Designing a minibinder against a Desulfonatronum phosphoesterase

Our target is a phosphoesterase from Desulfonatronum, with this sequence: MNQLVGVISDTHGLLRSSAMNILKTCDLILHAGDICGQEIIDELQALQQTVFVRGNMDRFPSGGAIHSTASLEIAGVHFFMLHDVSQLDLDPKAAGIDVVIYGHSHSPDISYRDDVLFLNPGSIGPKRFSLPISMAVIRVENQVLHPELITLDD

We start from this 81-residue minibinder: QEPKVKVEIDPDGNLVRPRFRFNSELLFSPNTPVLLIDTQVIREVSRAYHRLNPEGQRELRRALKEAVREERRRLEREARQ

The predicted pose of the binder on its target:
Amino acid sequence: MNQLVGVISDTHGLLRSSAMNILKTCDLILHAGDICGQEIIDELQALQQTVFVRGNMDRFPSGGAIHSTASLEIAGVHFFMLHDVSQLDLDPKAAGIDVVIYGHSHSPDISYRDDVLFLNPGSIGPKRFSLPISMAVIRVENQVLHPELITLDD
Amino acid sequence: QEPKVKVEIDPDGNLVRPRFRFNSELLFSPNTPVLLIDTQVIREVSRAYHRLNPEGQRELRRALKEAVREERRRLEREARQ
Repeated sequence: MNQLVGVISDTHGLLRSSAMNILKTCDLILHAGDICGQEIIDELQALQQTVFVRGNMDRFPSGGAIHSTASLEIAGVHFFMLHDVSQLDLDPKAAGIDVVIYGHSHSPDISYRDDVLFLNPGSIGPKRFSLPISMAVIRVENQVLHPELITLDD
Repeated sequence: QEPKVKVEIDPDGNLVRPRFRFNSELLFSPNTPVLLIDTQVIREVSRAYHRLNPEGQRELRRALKEAVREERRRLEREARQ
């Protein structure tokens, strides 16, 4: 196993200890936005290396460190992350992207388009009615992706 | 705005000498450093791709992959002094 990537979104000011227990075993954390508080950023960055994007509910200063999109490479795998996938303004396959990470809907999902993995981890924030509390991990083994959704029982 | 990717395309739609200008950053990890890539490069690659024939498209993807590897190696060397 080469790398374990923890994927969370839509914390809305809440970090659950059940999620933190999983995230501390990961090599990298991706947060797909609606963070809603500097405290969340600080706690995650103290735990593990974390890359963030902003969501619609985030009120960070413009021009700061948290942008609306992020592009990154780890272990030969290219990730593109944005909060609301409906605003994706490029062709991921054409751009050499292997994984699109998104959030917004709080609805966990794993799907593929043109051999690109599209992953919404769902939300680890406050419980929304009929939606689970969920996150994801992606195990990267020799550039092969093994995504898994994890429902939290808080 | 200044383009991050320069792609010359010959009359048959083939890729000629792509050039990438990265504004990238290496985040430290004890095991594997994470390379942050300028998202404008990614957008410009996506746009250039659609102007190429199938062989040029494959070559652009290969060229980008190689350029990202080279940028990672450069930043790793700089981090060591």

All the structures and effects we discuss come from computation, not from experiment.

The first candidate makes two substitutions in the binder's second helix, L64F and K65R. Leu64 only grazes the target's Ala95, and Lys65 has no lasting partner on the target. Predicted affinity increases, and this becomes the current lead. Arg65 forms a salt bridge with target Asp98 and a hydrogen bond to the Gly96 backbone, while Phe64 just brushes target His78 and Ala95. Arginine's broad, charged tip plausibly helps, though the pair is tested together.

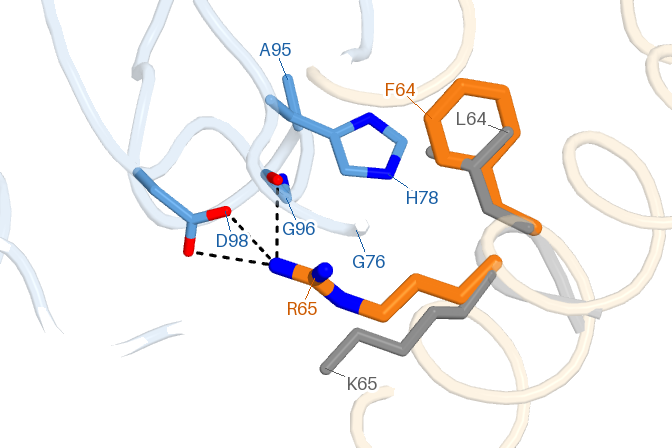
K65R and L64F, with old side chains in gray, new ones in orange, and target residues including Gly96 and Asp98 in blue. The close-ups each come from a single predicted structure, whose polar contacts are dashed; the text goes by what most predictions agree on, which may be fewer bonds.

Next comes T39H, in the first helix, where Thr39 hydrogen-bonds to target Thr69 and also rests against Ala70, Ser71 and Phe80. This candidate is predicted to bind worse. Histidine keeps the contacts with Thr69 and Phe80 but loses Ala70 and Ser71, suggesting that its ring is too bulky to settle here.

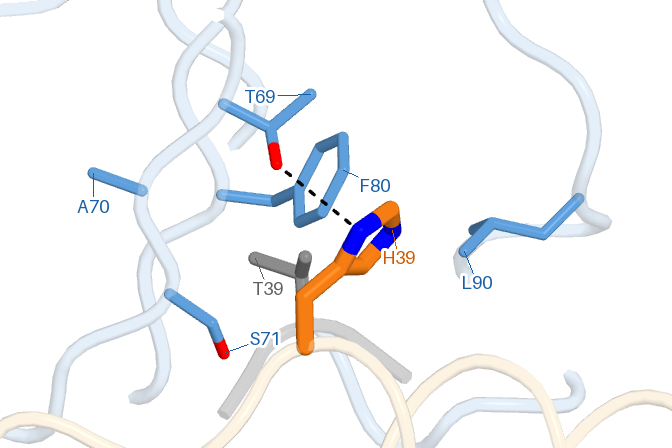
T39H beside target Thr69, Ala70, Ser71 and Phe80.

Now consider I37V with R43K. Ile37, on the binder's fourth strand, meets target Ser71 through backbone pairing and packing. Arg43, in the first helix, forms a salt bridge with target Asp89 and lies against it and Leu90. Predicted affinity falls. Val37 preserves the strand contacts, and Lys43 keeps the salt bridge but not the packing. Charge alone may be insufficient, although valine could share the blame.

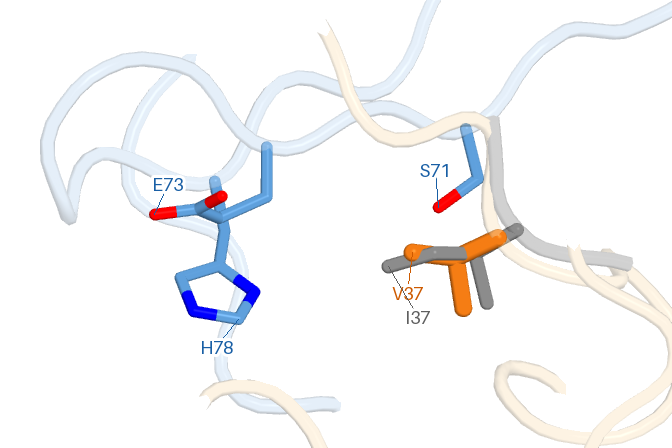
I37V with target Ser71, Glu73 and His78.

L35I and I37L swap isomers along the fourth strand, where the backbones of Leu35 and Ile37 pair with target Glu73 and Ser71. The result is predicted to bind more weakly. Both pairings survive, and Ile35 adds contact with Glu73, but the binder's Thr32, Thr39 and Arg43 each lose some packing. Altered branching may shift how the binder sits.

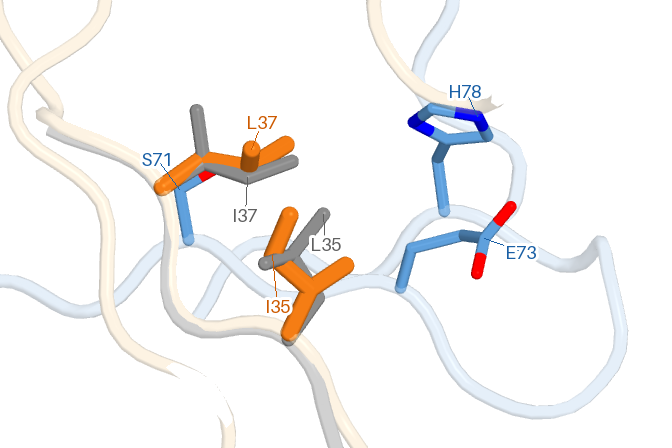
L35I and I37L opposite target Ser71, Glu73 and His78.

Take L35A with R43D, replacing the leucine paired with target Glu73 and the arginine bridged to target Asp89. Predicted affinity decreases sharply. Ala35 maintains the backbone bond, but Asp43 puts a negative charge beside Asp89, and the binder's His50 loses its hydrogen bond to target Asp91. Repulsion is a likely cause, though we cannot separate out the alanine's effect.

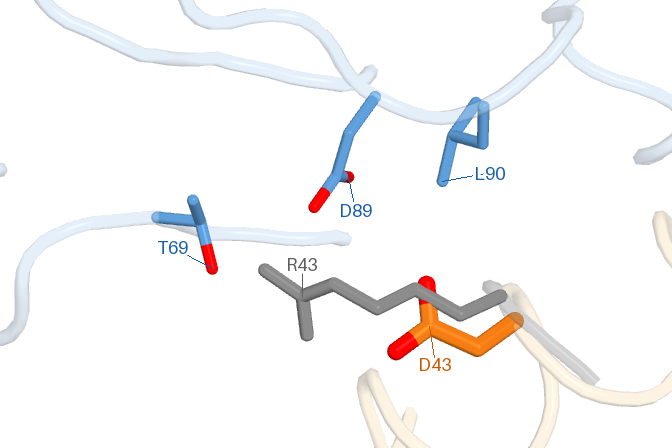
R43D near target Thr69, Asp89 and Leu90.

L36I changes a fourth-strand leucine that leans on target Val51. Predicted affinity is essentially unchanged, so we keep the current lead. Ile36 only skims target Val51, Ser71 and Leu72, which suggests that close packing at this spot is dispensable.

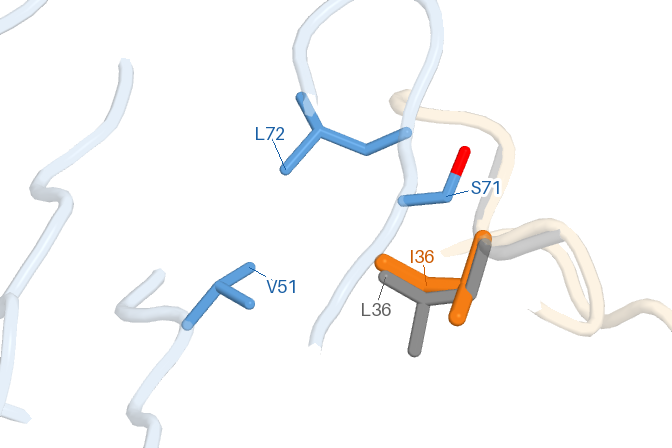
L36I alongside target Val51, Ser71 and Leu72.

What about Y49W and H50Y, in the first helix? Both original rings touch target Ala94, and His50 also contacts and hydrogen-bonds to target Asp91. The candidate is predicted to bind about as well and is not carried forward. Trp49 and Tyr50 reproduce those contacts, so larger rings seem to fit without adding anything.

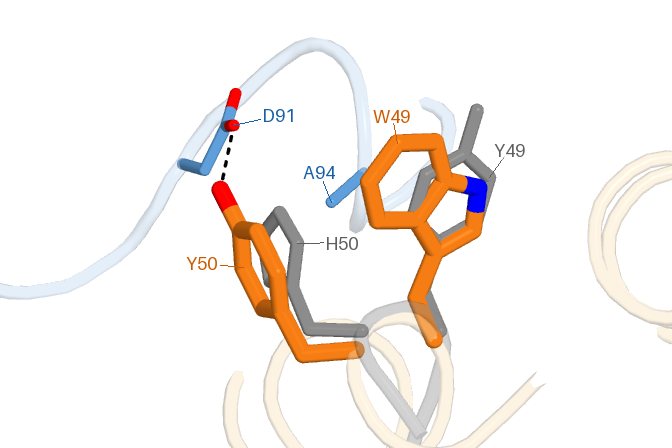
Y49W and H50Y with target Asp91 and Ala94.

In the same helix, V45I enlarges a valine that sits against target Ala95. Predicted affinity holds steady, and valine stays. Ile45 meets the same alanine, and although some packing shifts elsewhere, the extra carbon finds no new partner.

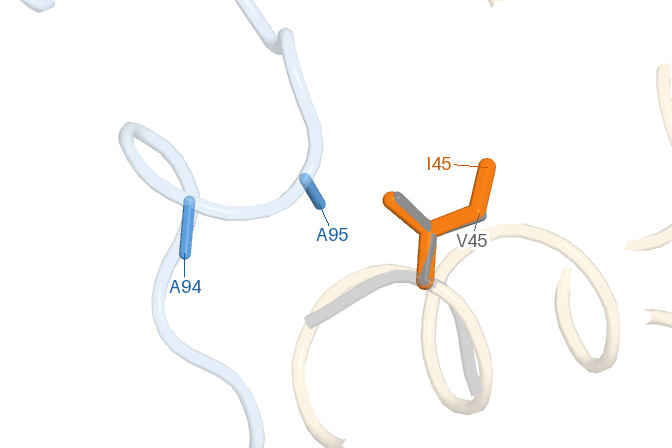
V45I next to target Ala94 and Ala95.

We return to the fourth strand for L35R. Leu35 engages the target only through its backbone bond with Glu73. This candidate is predicted to bind far worse. Arg35 retains that bond, but the binder's Arg72 loses its own bond to the Glu73 backbone, and Arg43 loses packing. Perhaps leucine helps organize the binder itself, which would fit the setbacks in the candidates carrying isoleucine or alanine here.

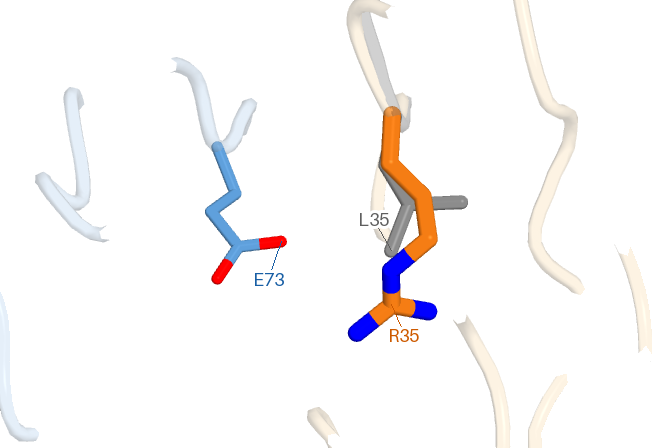
L35R across from target Glu73.

One position earlier, V34R replaces a valine nestled among target Leu28, Leu72 and Ile74. Predicted affinity decreases. Arg34 gains hydrogen bonds to target Gln3, Gln49 and the Asp27 backbone, but gives up Leu72, and the binder's Asn31 loses its bond to Asp27. New polar contacts apparently cannot repay the cost of putting a charge on a hydrophobic patch.

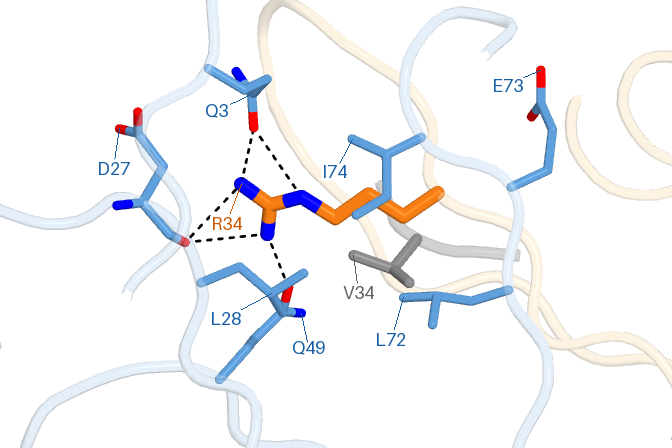
V34R among target Gln3, Asp27, Leu28, Gln49, Leu72 and Ile74.

The next candidate combines P33N and T39P. Pro33, in a binder loop, lightly touches target Glu73 and Ile74, while Thr39 bonds to target Thr69 and contacts Ala70, Ser71 and Phe80. Predicted affinity rises, and both substitutions join the current lead. Asn33 remains peripheral, Pro39 rests on Thr69 and Ala70, and the binder's Arg43 now hydrogen-bonds to Thr69. Compact proline may suit this early part of the helix, but a more flexible loop could also contribute.

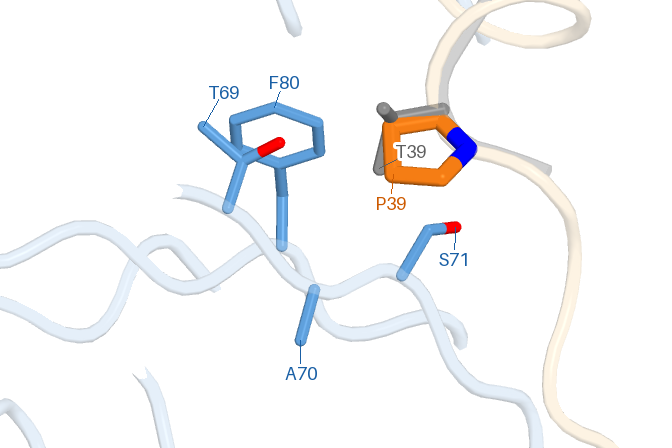
T39P beside target Thr69, Ala70, Ser71 and Phe80.

P11E alters another loop proline, one without any persistent target contact. Predicted affinity stays about level, and we leave the substitution behind. Glu11 finds no partner either, presumably because it lies too far from the interface.

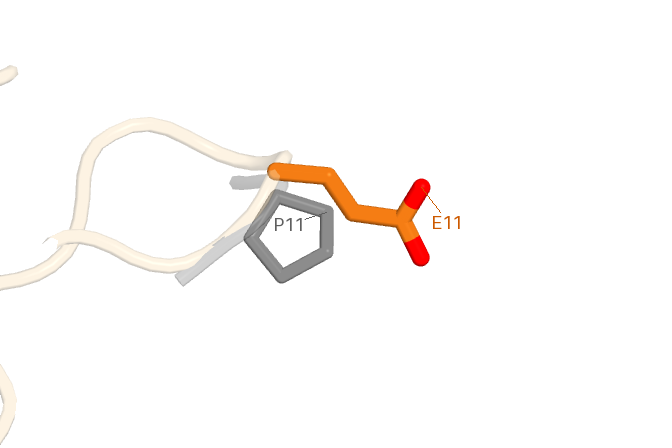
P11E, with no target residue near enough to draw.

With F64T we revisit the second-helix phenylalanine that brushes target His78 and Ala95. There is no appreciable change in predicted affinity, and Phe64 remains. Thr64 makes only glancing contact with Ala95. The ring seems unnecessary, which points to K65R as the likelier source of our first gain.

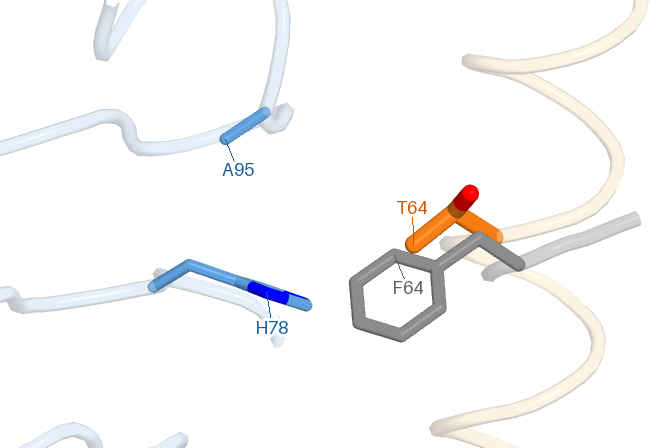
F64T near target His78 and Ala95.

Now we pair V34E with P39R. Val34 covers target Leu28, Leu72 and Ile74, and Pro39 sits on target Thr69 and Ala70. Predicted affinity falls steeply. Glu34 loses Leu72, Arg39 loses Ala70, and the binder's Arg43 no longer bonds to Thr69. Either substitution could be responsible, since a charge at 34 and bulk at 39 have each fared poorly alone.

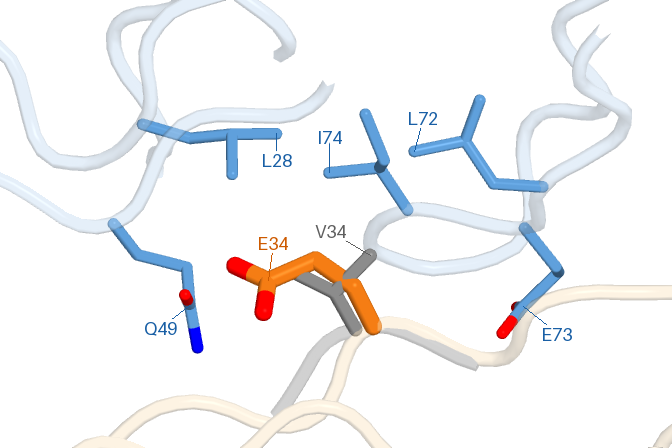
V34E facing target Leu28, Leu72 and Ile74.

I42K changes a first-helix isoleucine that lies against the target's hydrophobic Phe80, Leu90 and Ile97. This candidate is predicted to bind more tightly and becomes the current lead. Lys42 trades those contacts for hydrogen bonds to target Ser71 and His78 and packing with Ala95. Elsewhere, the binder's Pro39 and Ser46 gain packing, and its Arg61 gains a salt bridge to target Asp98. Lysine probably works because its flexible chain reaches polar partners beside the greasy patch.

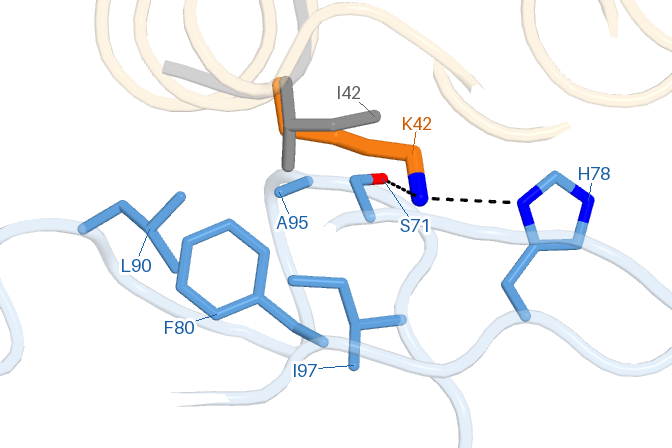
I42K amid target Ser71, His78, Phe80, Leu90, Ala95 and Ile97.

Consider N31H with H50Y. Asn31, in a binder loop, hydrogen-bonds to target Asp27, as His50 does to target Asp91. Predicted affinity is much the same, so the current lead stands. Both replacements preserve those bonds, and His31 also leans on Asp27. These aspartates appear to accept different hydrogen-bond donors.

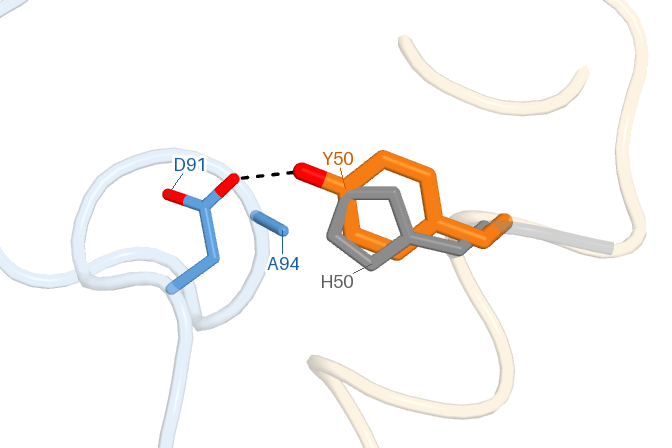
H50Y with target Asp91 and Ala94.

R61L and R65Y replace the second-helix arginines that form salt bridges with target Asp98. Arg61 also bonds to the target backbone at Lys93, and Arg65 at Gly76 and Gly96. The candidate is predicted to bind far more weakly. It cannot be placed reliably on the target, so we have no new contacts to read. Losing both positive charges near Asp98 is a plausible explanation, though their separate contributions are unknown.

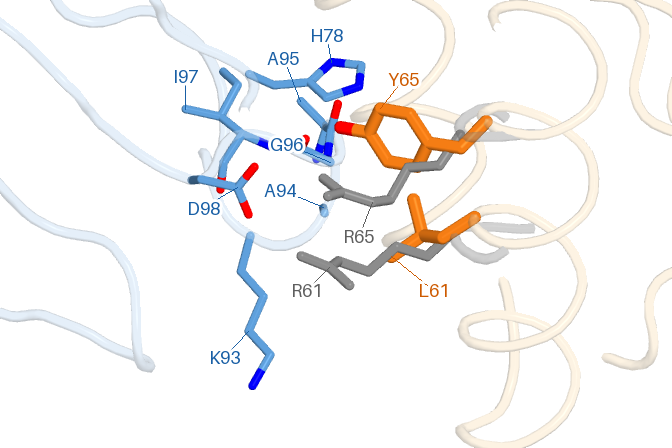
R61L and R65Y overlaid on the earlier design's pose, with target residues including Lys93, Gly96 and Asp98.

The best design overall therefore carries P33N, T39P, I42K, L64F and K65R. It is predicted to bind far better than the starting design, with a confidently modelled interface. Here is its sequence: QEPKVKVEIDPDGNLVRPRFRFNSELLFSPNTNVLLIDPQVKREVSRAYHRLNPEGQRELRRAFREAVREERRRLEREARQ

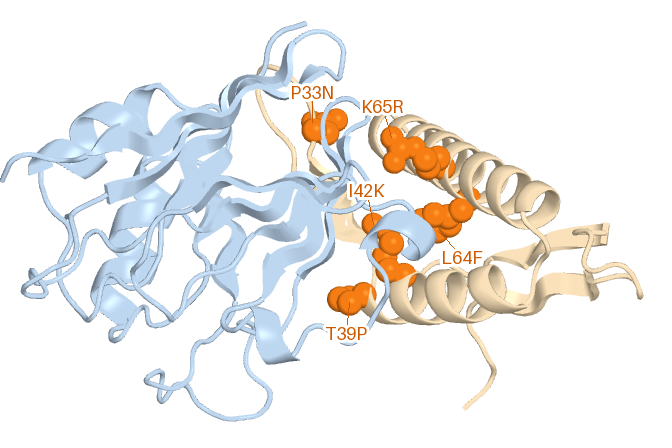
The final complex, with the target in pale blue, the binder in pale orange, and side chains that differ from the start as orange spheres.

So what does this target want? The predictions favor a binder strand whose backbone at positions 35 and 37 pairs with target Glu73 and Ser71. Along it they prefer valine at 34, against the target's hydrophobic patch, with leucine at 35 and isoleucine at 37.

In the first helix, they favor a compact residue such as proline at 39, lysine at 42 reaching target Ser71 and His78, and arginine at 43 facing target Asp89. Different aromatic rings serve at 49 and 50, with the latter donating a hydrogen bond to target Asp91. In the second helix, they favor arginines at 61 and 65 around target Asp98, while Arg72, never varied here, pairs with target Glu73. Binder positions 11, 31, 36, 45 and 64 tolerate the alternatives tried.

The predictions argue against a charge at 34, replacing the leucine at 35, bulk at 39, an acid at 43, and removing the arginines at 61 and 65 together.